User: The target is a peptidyl-prolyl cis-trans isomerase from a Bacteroidales bacterium.

Target sequence: MRKLIFSFIVLALFVSSCGEKQVVTQAQLDQLAIEEYLTDNNLDAQSTTSGLYYIIIAAGSTERPASDASITVAYVGKLLNGTVFDQSTTFTGDLNDMISGWKEGIPFIGAGGKIKLLIPSALGYGGQSTGKIPANSVLLFDVTLHSFINP

Starting binder sequence: QQNNEGLTPEEQQQRQSRQRNRRHPKIIKQVKKALKKARKKQKKKLSKEEKEQELRQILEKQFLPKIKNKDDQQWFQLLIQYLIQQ

Modelled complex:
Amino acid sequence: MRKLIFSFIVLALFVSSCGEKQVVTQAQLDQLAIEEYLTDNNLDAQSTTSGLYYIIIAAGSTERPASDASITVAYVGKLLNGTVFDQSTTFTGDLNDMISGWKEGIPFIGAGGKIKLLIPSALGYGGQSTGKIPANSVLLFDVTLHSFINP
Amino acid sequence: QQNNEGLTPEEQQQRQSRQRNRRHPKIIKQVKKALKKARKKQKKKLSKEEKEQELRQILEKQFLPKIKNKDDQQWFQLLIQYLIQQ
């Protein structure tokens, strides 16, 4: 199924360019999907060179978790289509063990902060399907950082 | 070394990335509106490939003359391919 869809994308680009080829990467597709989502929801997000998109809802306190902090959060994780794949009102874990989008994005806020993360698949689970999350999924997270402990 | 008001090089690059994000939102909204209108007018007998080619031609004719920068033209081609495949 996915292989046939991928073949059509390549064929359509070749026909439209008349003798020129254009290869579409997964990162480009994820960026387009995130930008469409932001447009559809009338949201304005910041982005980083890694491709992470984020919206700081509340900055929280001025201290920031280190990349290896123990964090305590509330979160809701969703696919772009609105499917909730995971949530918790209280989760404690080591930021070092989390997906790359969390490791990069959560330090933008302090305790009591709130952030929305729009995570391209390379900064999430990549090409691996896991549970409710298909391969190559963009992930949306609403995260409240309750507290953290820097080592 | 770029030392500018306490910002690290990474923080300065982040600010530049934010500015690049703003170049596309109006185009995305306009293309989606035009695509929705064009799909309502398509003949039911066309194959999937013929429908997609027709939509691409309509969107290119309407929007490509308004886009002067080559990098933005390449971005537009990726955008319309993505939106048509939805």

Advisor: All structures and binding outcomes here are computed predictions, not laboratory measurements.

User: The first mutant is Asn21His/Lys32Arg/Tyr82Gln. The binder's Asn21 hydrogen-bonds to the target's Ala45 backbone, Lys32 forms salt bridges with target Glu36 and Asp40, and Tyr82 rests on target Leu32, Ala33 and Glu36, hydrogen-bonding to the last. Is binding preserved?

Advisor: No, predicted binding is greatly reduced. No reliable pose emerges, and the blame cannot be divided among three simultaneous substitutions.

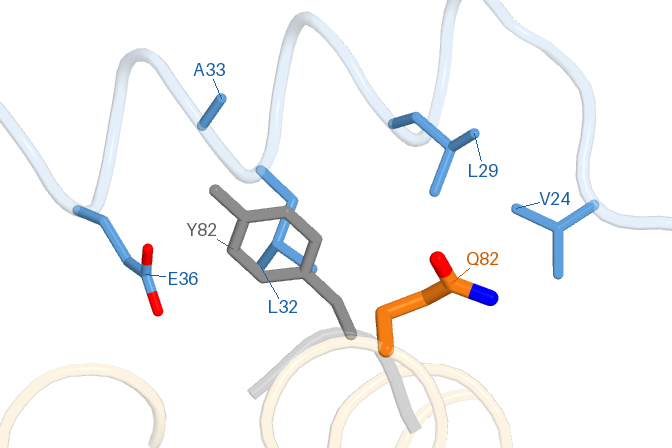
Tyr82Gln near target Leu32, Ala33 and Glu36, with the old side chain gray, the new one orange and target residues blue. Throughout, dashed lines are the polar contacts of just the one model drawn; the text counts only contacts that most of the models share.

User: Ile28Phe/Leu78Phe/Leu79Gly changes residues touching target Glu35 and Thr39, Val24 and Gln28, and Leu32, respectively. True or false: it binds less tightly than the starting design.

Advisor: True, far less tightly in the prediction, with no convincing placement. Added bulk could crowd the interface and glycine could loosen the helix, but neither effect is isolated.

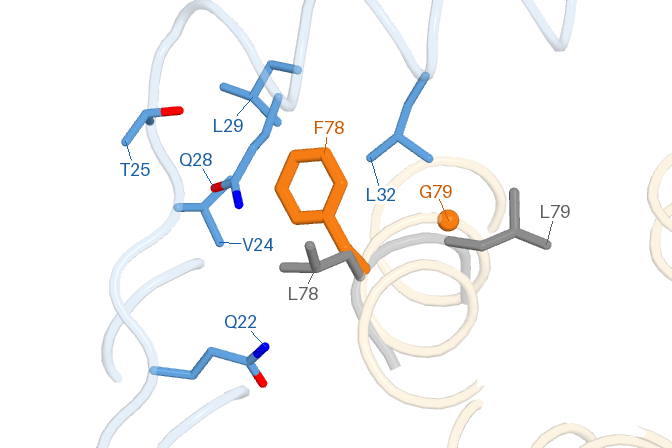
Leu78Phe/Leu79Gly superimposed on the earlier pose, near target Val24, Gln28 and Leu32.

User: Does Leu79Asn alone, at that third-helix contact with target Leu32, make the binder stickier?

Advisor: No, it is predicted to be much less sticky, and the docking becomes uncertain. A small polar amide is probably a poor partner for the target's leucine.

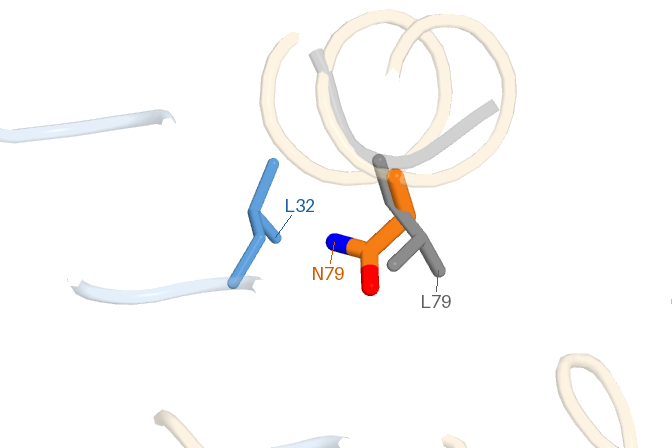
Leu79Asn beside target Leu32.

User: His24, in the binder's first helix, only grazes target Glu35. Evaluate His24Tyr: better, worse or equivalent?

Advisor: A much worse binder by prediction, without a dependable pose. Tyrosine may be too large here, though so faint a contact explains little.

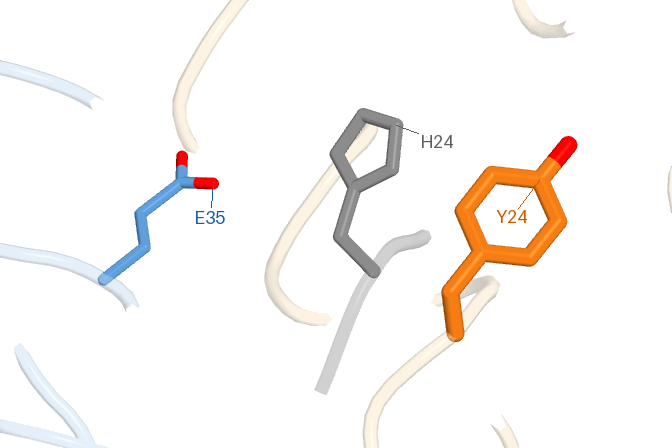
His24Tyr overlaid on the earlier pose, beside target Glu35.

User: In Gln13Glu/Arg56Tyr/Trp75Phe, only Trp75 starts with a steady contact, against target Leu32. Is this mutant bad news for binding?

Advisor: No, the prediction is good news, and it becomes the running best. Phe75 still covers target Leu32, while Glu13 and Tyr56 make no lasting contact. The binder shifts, and its Arg22 gains a salt bridge to target Glu35. The smaller ring may fit more easily, but no single substitution can be credited.

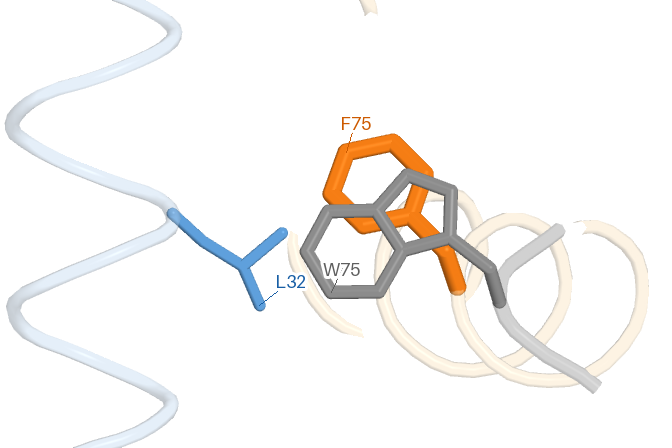
Trp75Phe beside target Leu32, with the old binder superimposed on the new pose.

User: Binder Lys29 now lies against target Thr39 and hydrogen-bonds to Asn42. Is binding diminished by Lys29Pro?

Advisor: Yes, predicted binding is sharply diminished, and no trustworthy pose remains. Proline lacks a backbone amide hydrogen, so it probably distorts the first helix where it meets the target.

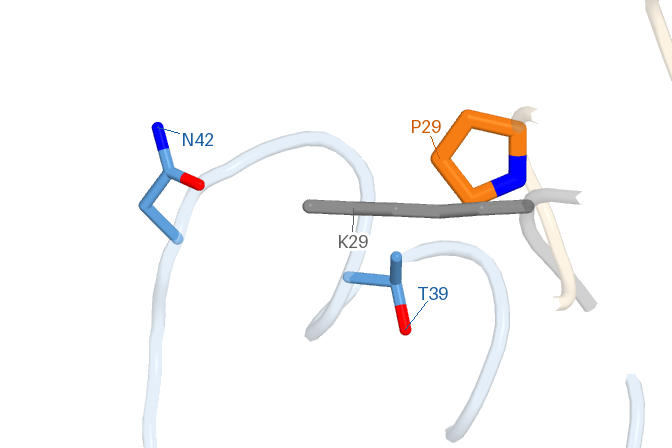
Lys29Pro near target Thr39 and Asn42.

User: Lys70, in the binder's third helix, has no steady target contact. Is binding preserved with Lys70Pro?

Advisor: Preserved and improved, the prediction says, so this is the new running best. Pro70 also stays clear of the target, but the pose moves: binder Arg23 takes over from Arg22 in pairing with target Glu35 and touching Leu38. Proline often suits the beginning of a helix and may help indirectly.

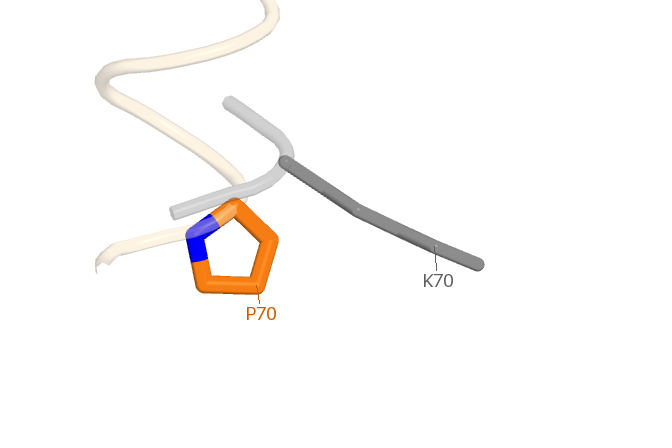
Lys70Pro, with no target residue close enough to draw.

User: Next is Gln74Asn/Leu79Tyr/Leu83Asn. Leu79 sits on target Leu32, while Gln74 and Leu83 just brush target Gln22 and Glu36. True or false: it binds less tightly than the running best.

Advisor: True, predicted binding is far weaker. Tyr79 still meets target Leu32 and adds a hydrogen bond to Glu36, but binder Lys32 and Gln86 lose their bonds to that glutamate as the pose shifts. Tyrosine may displace better partners, although the two asparagines could contribute.

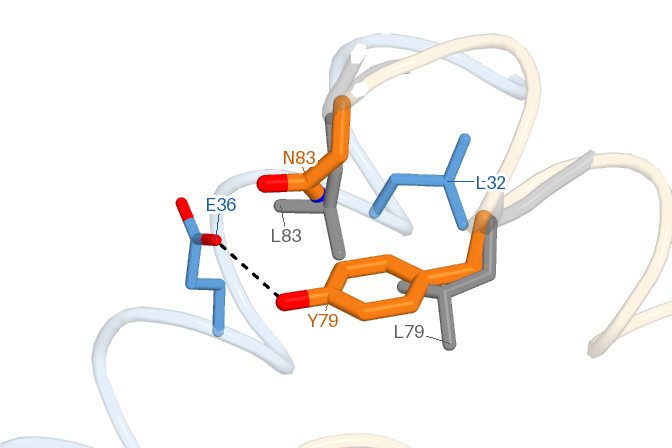
Leu79Tyr/Leu83Asn near target Leu32 and Glu36.

User: Binder Tyr82 spans target Leu32, Ala33 and Glu36. Does Tyr82His make the binder stickier?

Advisor: No, much less sticky in the model. His82 keeps the Leu32 contact and the Glu36 hydrogen bond but no longer packs against Ala33 or Glu36, and binder Arg23 lets go of target Glu35. The hydrogen bond seems insufficient without the larger ring.

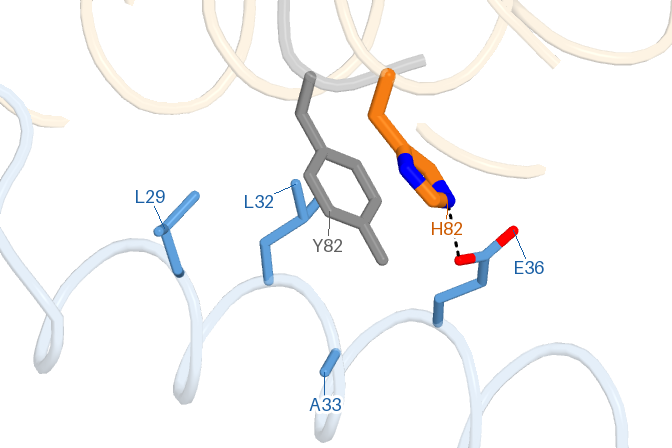
Tyr82His near target Leu32, Ala33 and Glu36.

User: Binder Arg23 forms salt bridges with target Glu35 and Asp44, Ile28 touches Glu35 and Thr39, and Gln74 skims Gln22. How does Arg23Asn/Ile28Arg/Gln74Thr rate?

Advisor: As a far worse binder, with no well-defined predicted pose. Removing a charge partner and replacing a compact hydrophobic residue are both plausible causes.

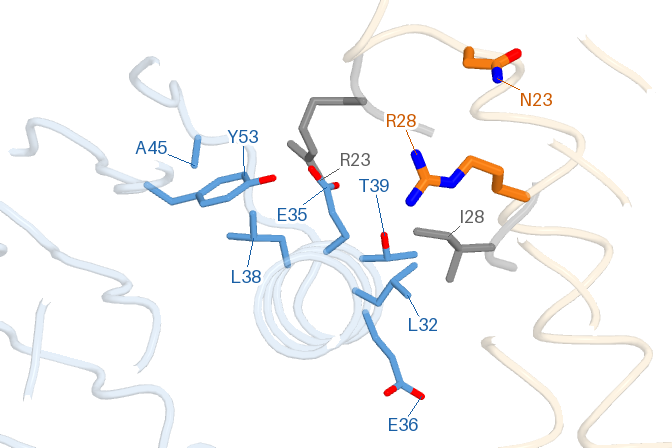
Arg23Asn/Ile28Arg placed on the earlier pose, near target Glu35, Leu38 and Thr39.

User: Binder Gln77 grazes target Gln22, Leu78 contacts Gln22 and Gln28, and Tyr82 hydrogen-bonds to Glu36. Is Gln77Leu/Leu78Phe/Tyr82Phe bad news?

Advisor: Yes, predicted binding falls. Leu77 has no stable contact, Phe78 adds one with target Val24, and Phe82 keeps its packing but cannot hydrogen-bond. The missing hydroxyl may matter, though it is not tested alone.

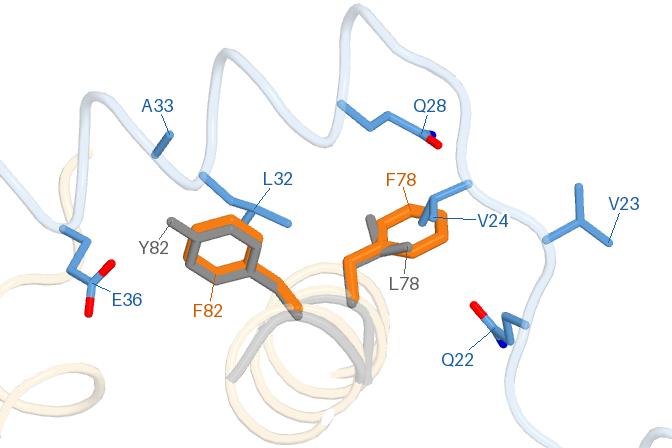
Leu78Phe/Tyr82Phe near target Val24, Gln28, Leu32 and Glu36.

User: Is binding diminished by Arg23His, which replaces the partner of target Glu35, Leu38 and Asp44?

Advisor: Yes, it is predicted to be diminished. His23 makes no steady contact. Shorter and mostly uncharged, it probably cannot replace arginine's salt bridges in this pose.

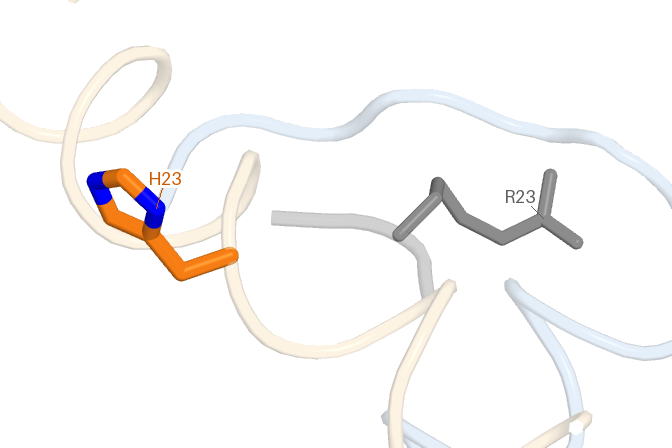
Arg23His, with the old binder superimposed on the new pose and no target residue close enough to draw.

User: Binder Leu78 leans on target Gln22 and Gln28. Is binding preserved with Leu78Gln?

Advisor: No, predicted binding drops steeply. Gln78 retains only the Gln28 contact, and binder Arg23 loses its salt bridges as the pose changes. This position appears to prefer a nonpolar side chain, despite its polar neighbors.

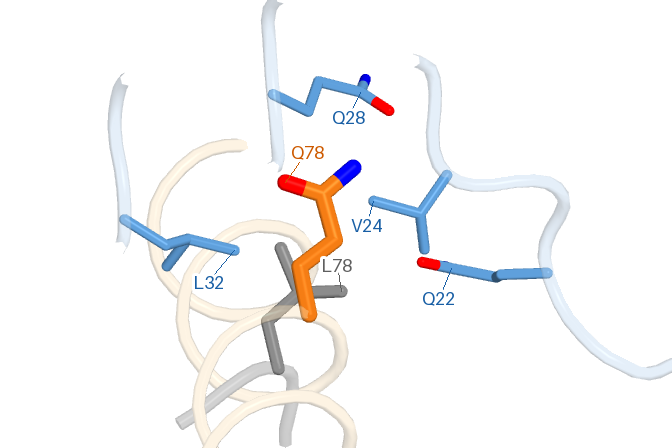
Leu78Gln near target Gln22, Val24 and Gln28.

User: Phe63, in the binder's second helix, makes no lasting target contact. True or false: Phe63Leu binds less tightly than the running best.

Advisor: False; it is predicted to bind more tightly and is carried forward. Leu63 stays off the target too, but the binder resettles, with Glu13 reaching target Thr49 and Ser17 hydrogen-bonding to Ser47. Altered packing within the binder may be responsible. Arg23 loses target Glu35 and Leu38, so those contacts appear dispensable in this pose.

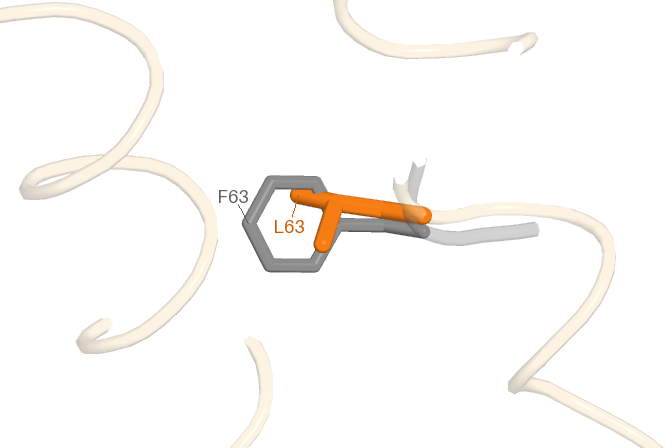
Phe63Leu, with the old binder overlaid on the new pose and no target residue within drawing range.

User: Binder Phe75 now covers target Leu32 and Glu35. Does Phe75Ala make it stickier?

Advisor: No, far less sticky by prediction. Ala75 has no steady contact and the pose slips. A methyl group is probably too small to cover what the aromatic rings did.

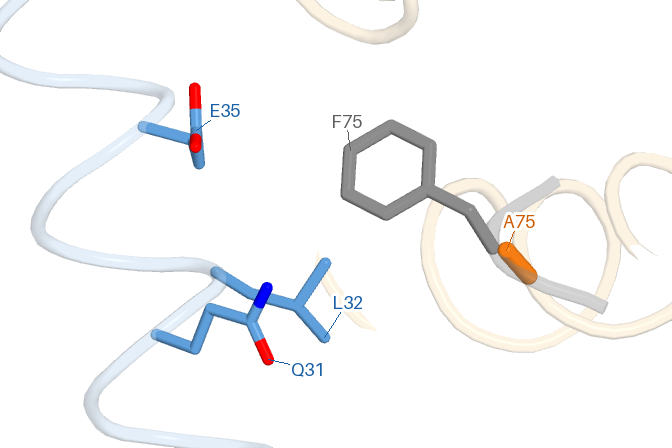
Phe75Ala near target Leu32 and Glu35.

User: Lys32Arg/Leu64Tyr/Phe75Gln changes the partner of target Glu36 and Asp40, a residue with no steady contact, and that same ring. Better, worse or equivalent?

Advisor: Much worse in the prediction, with no credible pose. Losing the ring may be enough, given Phe75Ala, so the arginine cannot be judged separately.

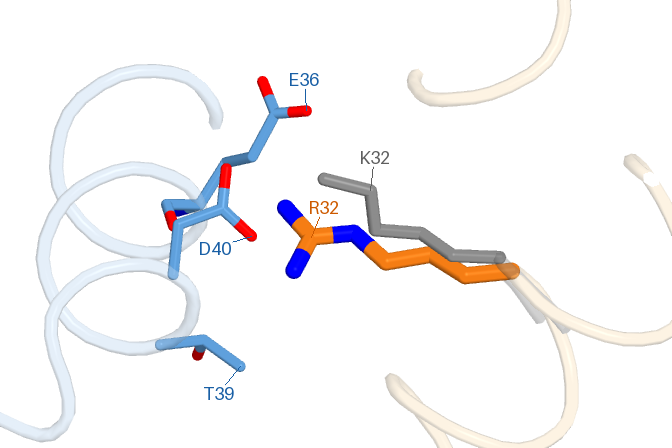
Lys32Arg superimposed on the earlier pose, near target Glu36 and Asp40.

User: Binder Glu13 touches target Thr49, Ile28 touches Glu35 and Thr39, and Leu79 touches Leu32. Is Glu13Tyr/Ile28Tyr/Leu79Ile bad news?

Advisor: Yes, very bad news for predicted binding. Tyr13 hydrogen-bonds to the target's Thr48 backbone, Tyr28 bonds to Glu36 and Asp40, and Ile79 stays on Leu32. However, binder Lys32 loses its salt bridge to Glu36. Tyr28 may compete with the lysine, though the other substitutions could share the blame.

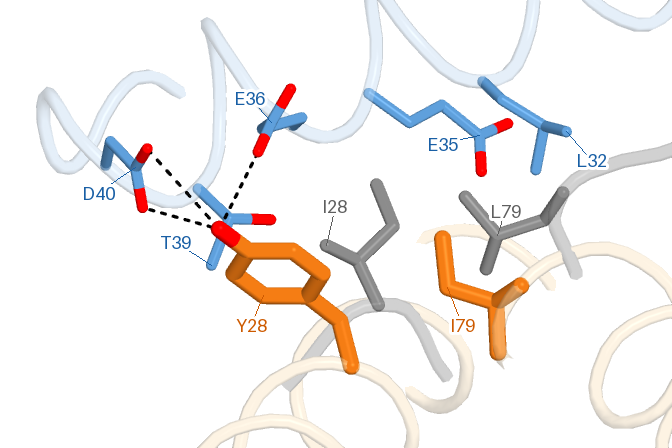
Ile28Tyr/Leu79Ile near target Leu32, Glu36, Thr39 and Asp40.

User: Pro25, in the binder's first helix, rests against target Thr39. Is binding diminished by Pro25Ser?

Advisor: No; predicted binding is enhanced, making this the running best. Ser25 hydrogen-bonds to Thr39, while binder Arg20 gains a bond to target Ser47 and Arg22 meets Asp44. Serine likely suits the threonine's hydroxyl, and removing proline may relax the helix.

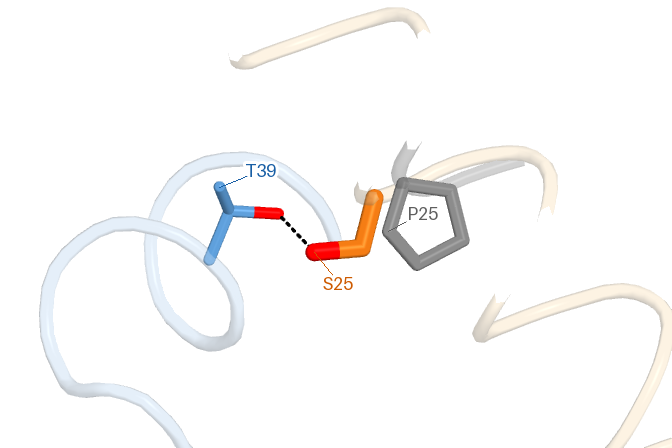
Pro25Ser beside target Thr39.

User: Binder Gln81 lies against target Lys21 and hydrogen-bonds to the Gln22 backbone. Is binding preserved with Gln81Tyr?

Advisor: Yes, essentially preserved in the prediction, and the running best stands. Tyr81 contacts target Val24 instead, and binder Leu78 reaches Leu32. The new nonpolar packing may offset the lost hydrogen bond.

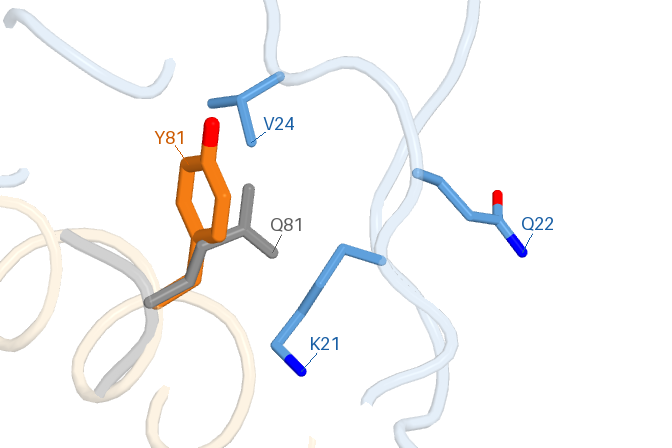
Gln81Tyr near target Lys21, Gln22 and Val24.

User: Which design is best overall?

Advisor: The one carrying Gln13Glu/Pro25Ser/Arg56Tyr/Phe63Leu/Lys70Pro/Trp75Phe. It has a confidently modelled interface and is predicted to bind far better than the starting design.

Final sequence: QQNNEGLTPEEQEQRQSRQRNRRHSKIIKQVKKALKKARKKQKKKLSKEEKEQELYQILEKQLLPKIKNPDDQQFFQLLIQYLIQQ

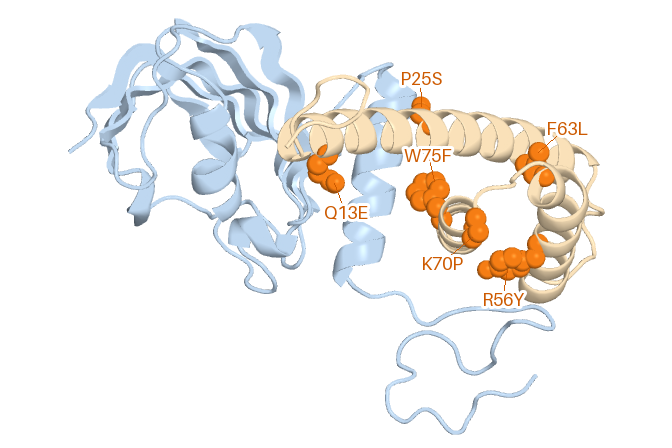
The final complex, with the target pale blue, the binder pale orange and side chains that differ from the start as orange spheres.

User: What does this target want from a binder?

Advisor: The predictions favor hydrophobic cover for target Leu32 and its surroundings, supplied by the binder's third helix: an aromatic ring at 75, leucines at 78 and 79, and tyrosine at 82, which also hydrogen-bonds to target Glu36. Binder position 81 accepts glutamine or tyrosine.

In the binder's first helix, they favor Ser25 against target Thr39 and His24 against Glu35. The best design also keeps compact Ile28 and pairs Lys32 with target Glu36 and Asp40, though these were only changed alongside other residues. Its polar Ser17, Arg20, Asn21 and Arg22 engage the target from Asp44 to Ser47. Away from the interface, binder Leu63 and Pro70 appear to help indirectly.

The predictions disfavor small or polar replacements at binder positions 75, 78 and 79, histidine at 23 or 82, tyrosine at 24, and proline at 29. They also caution against new hydrogen bonds that come at the cost of Lys32's salt bridge to target Glu36.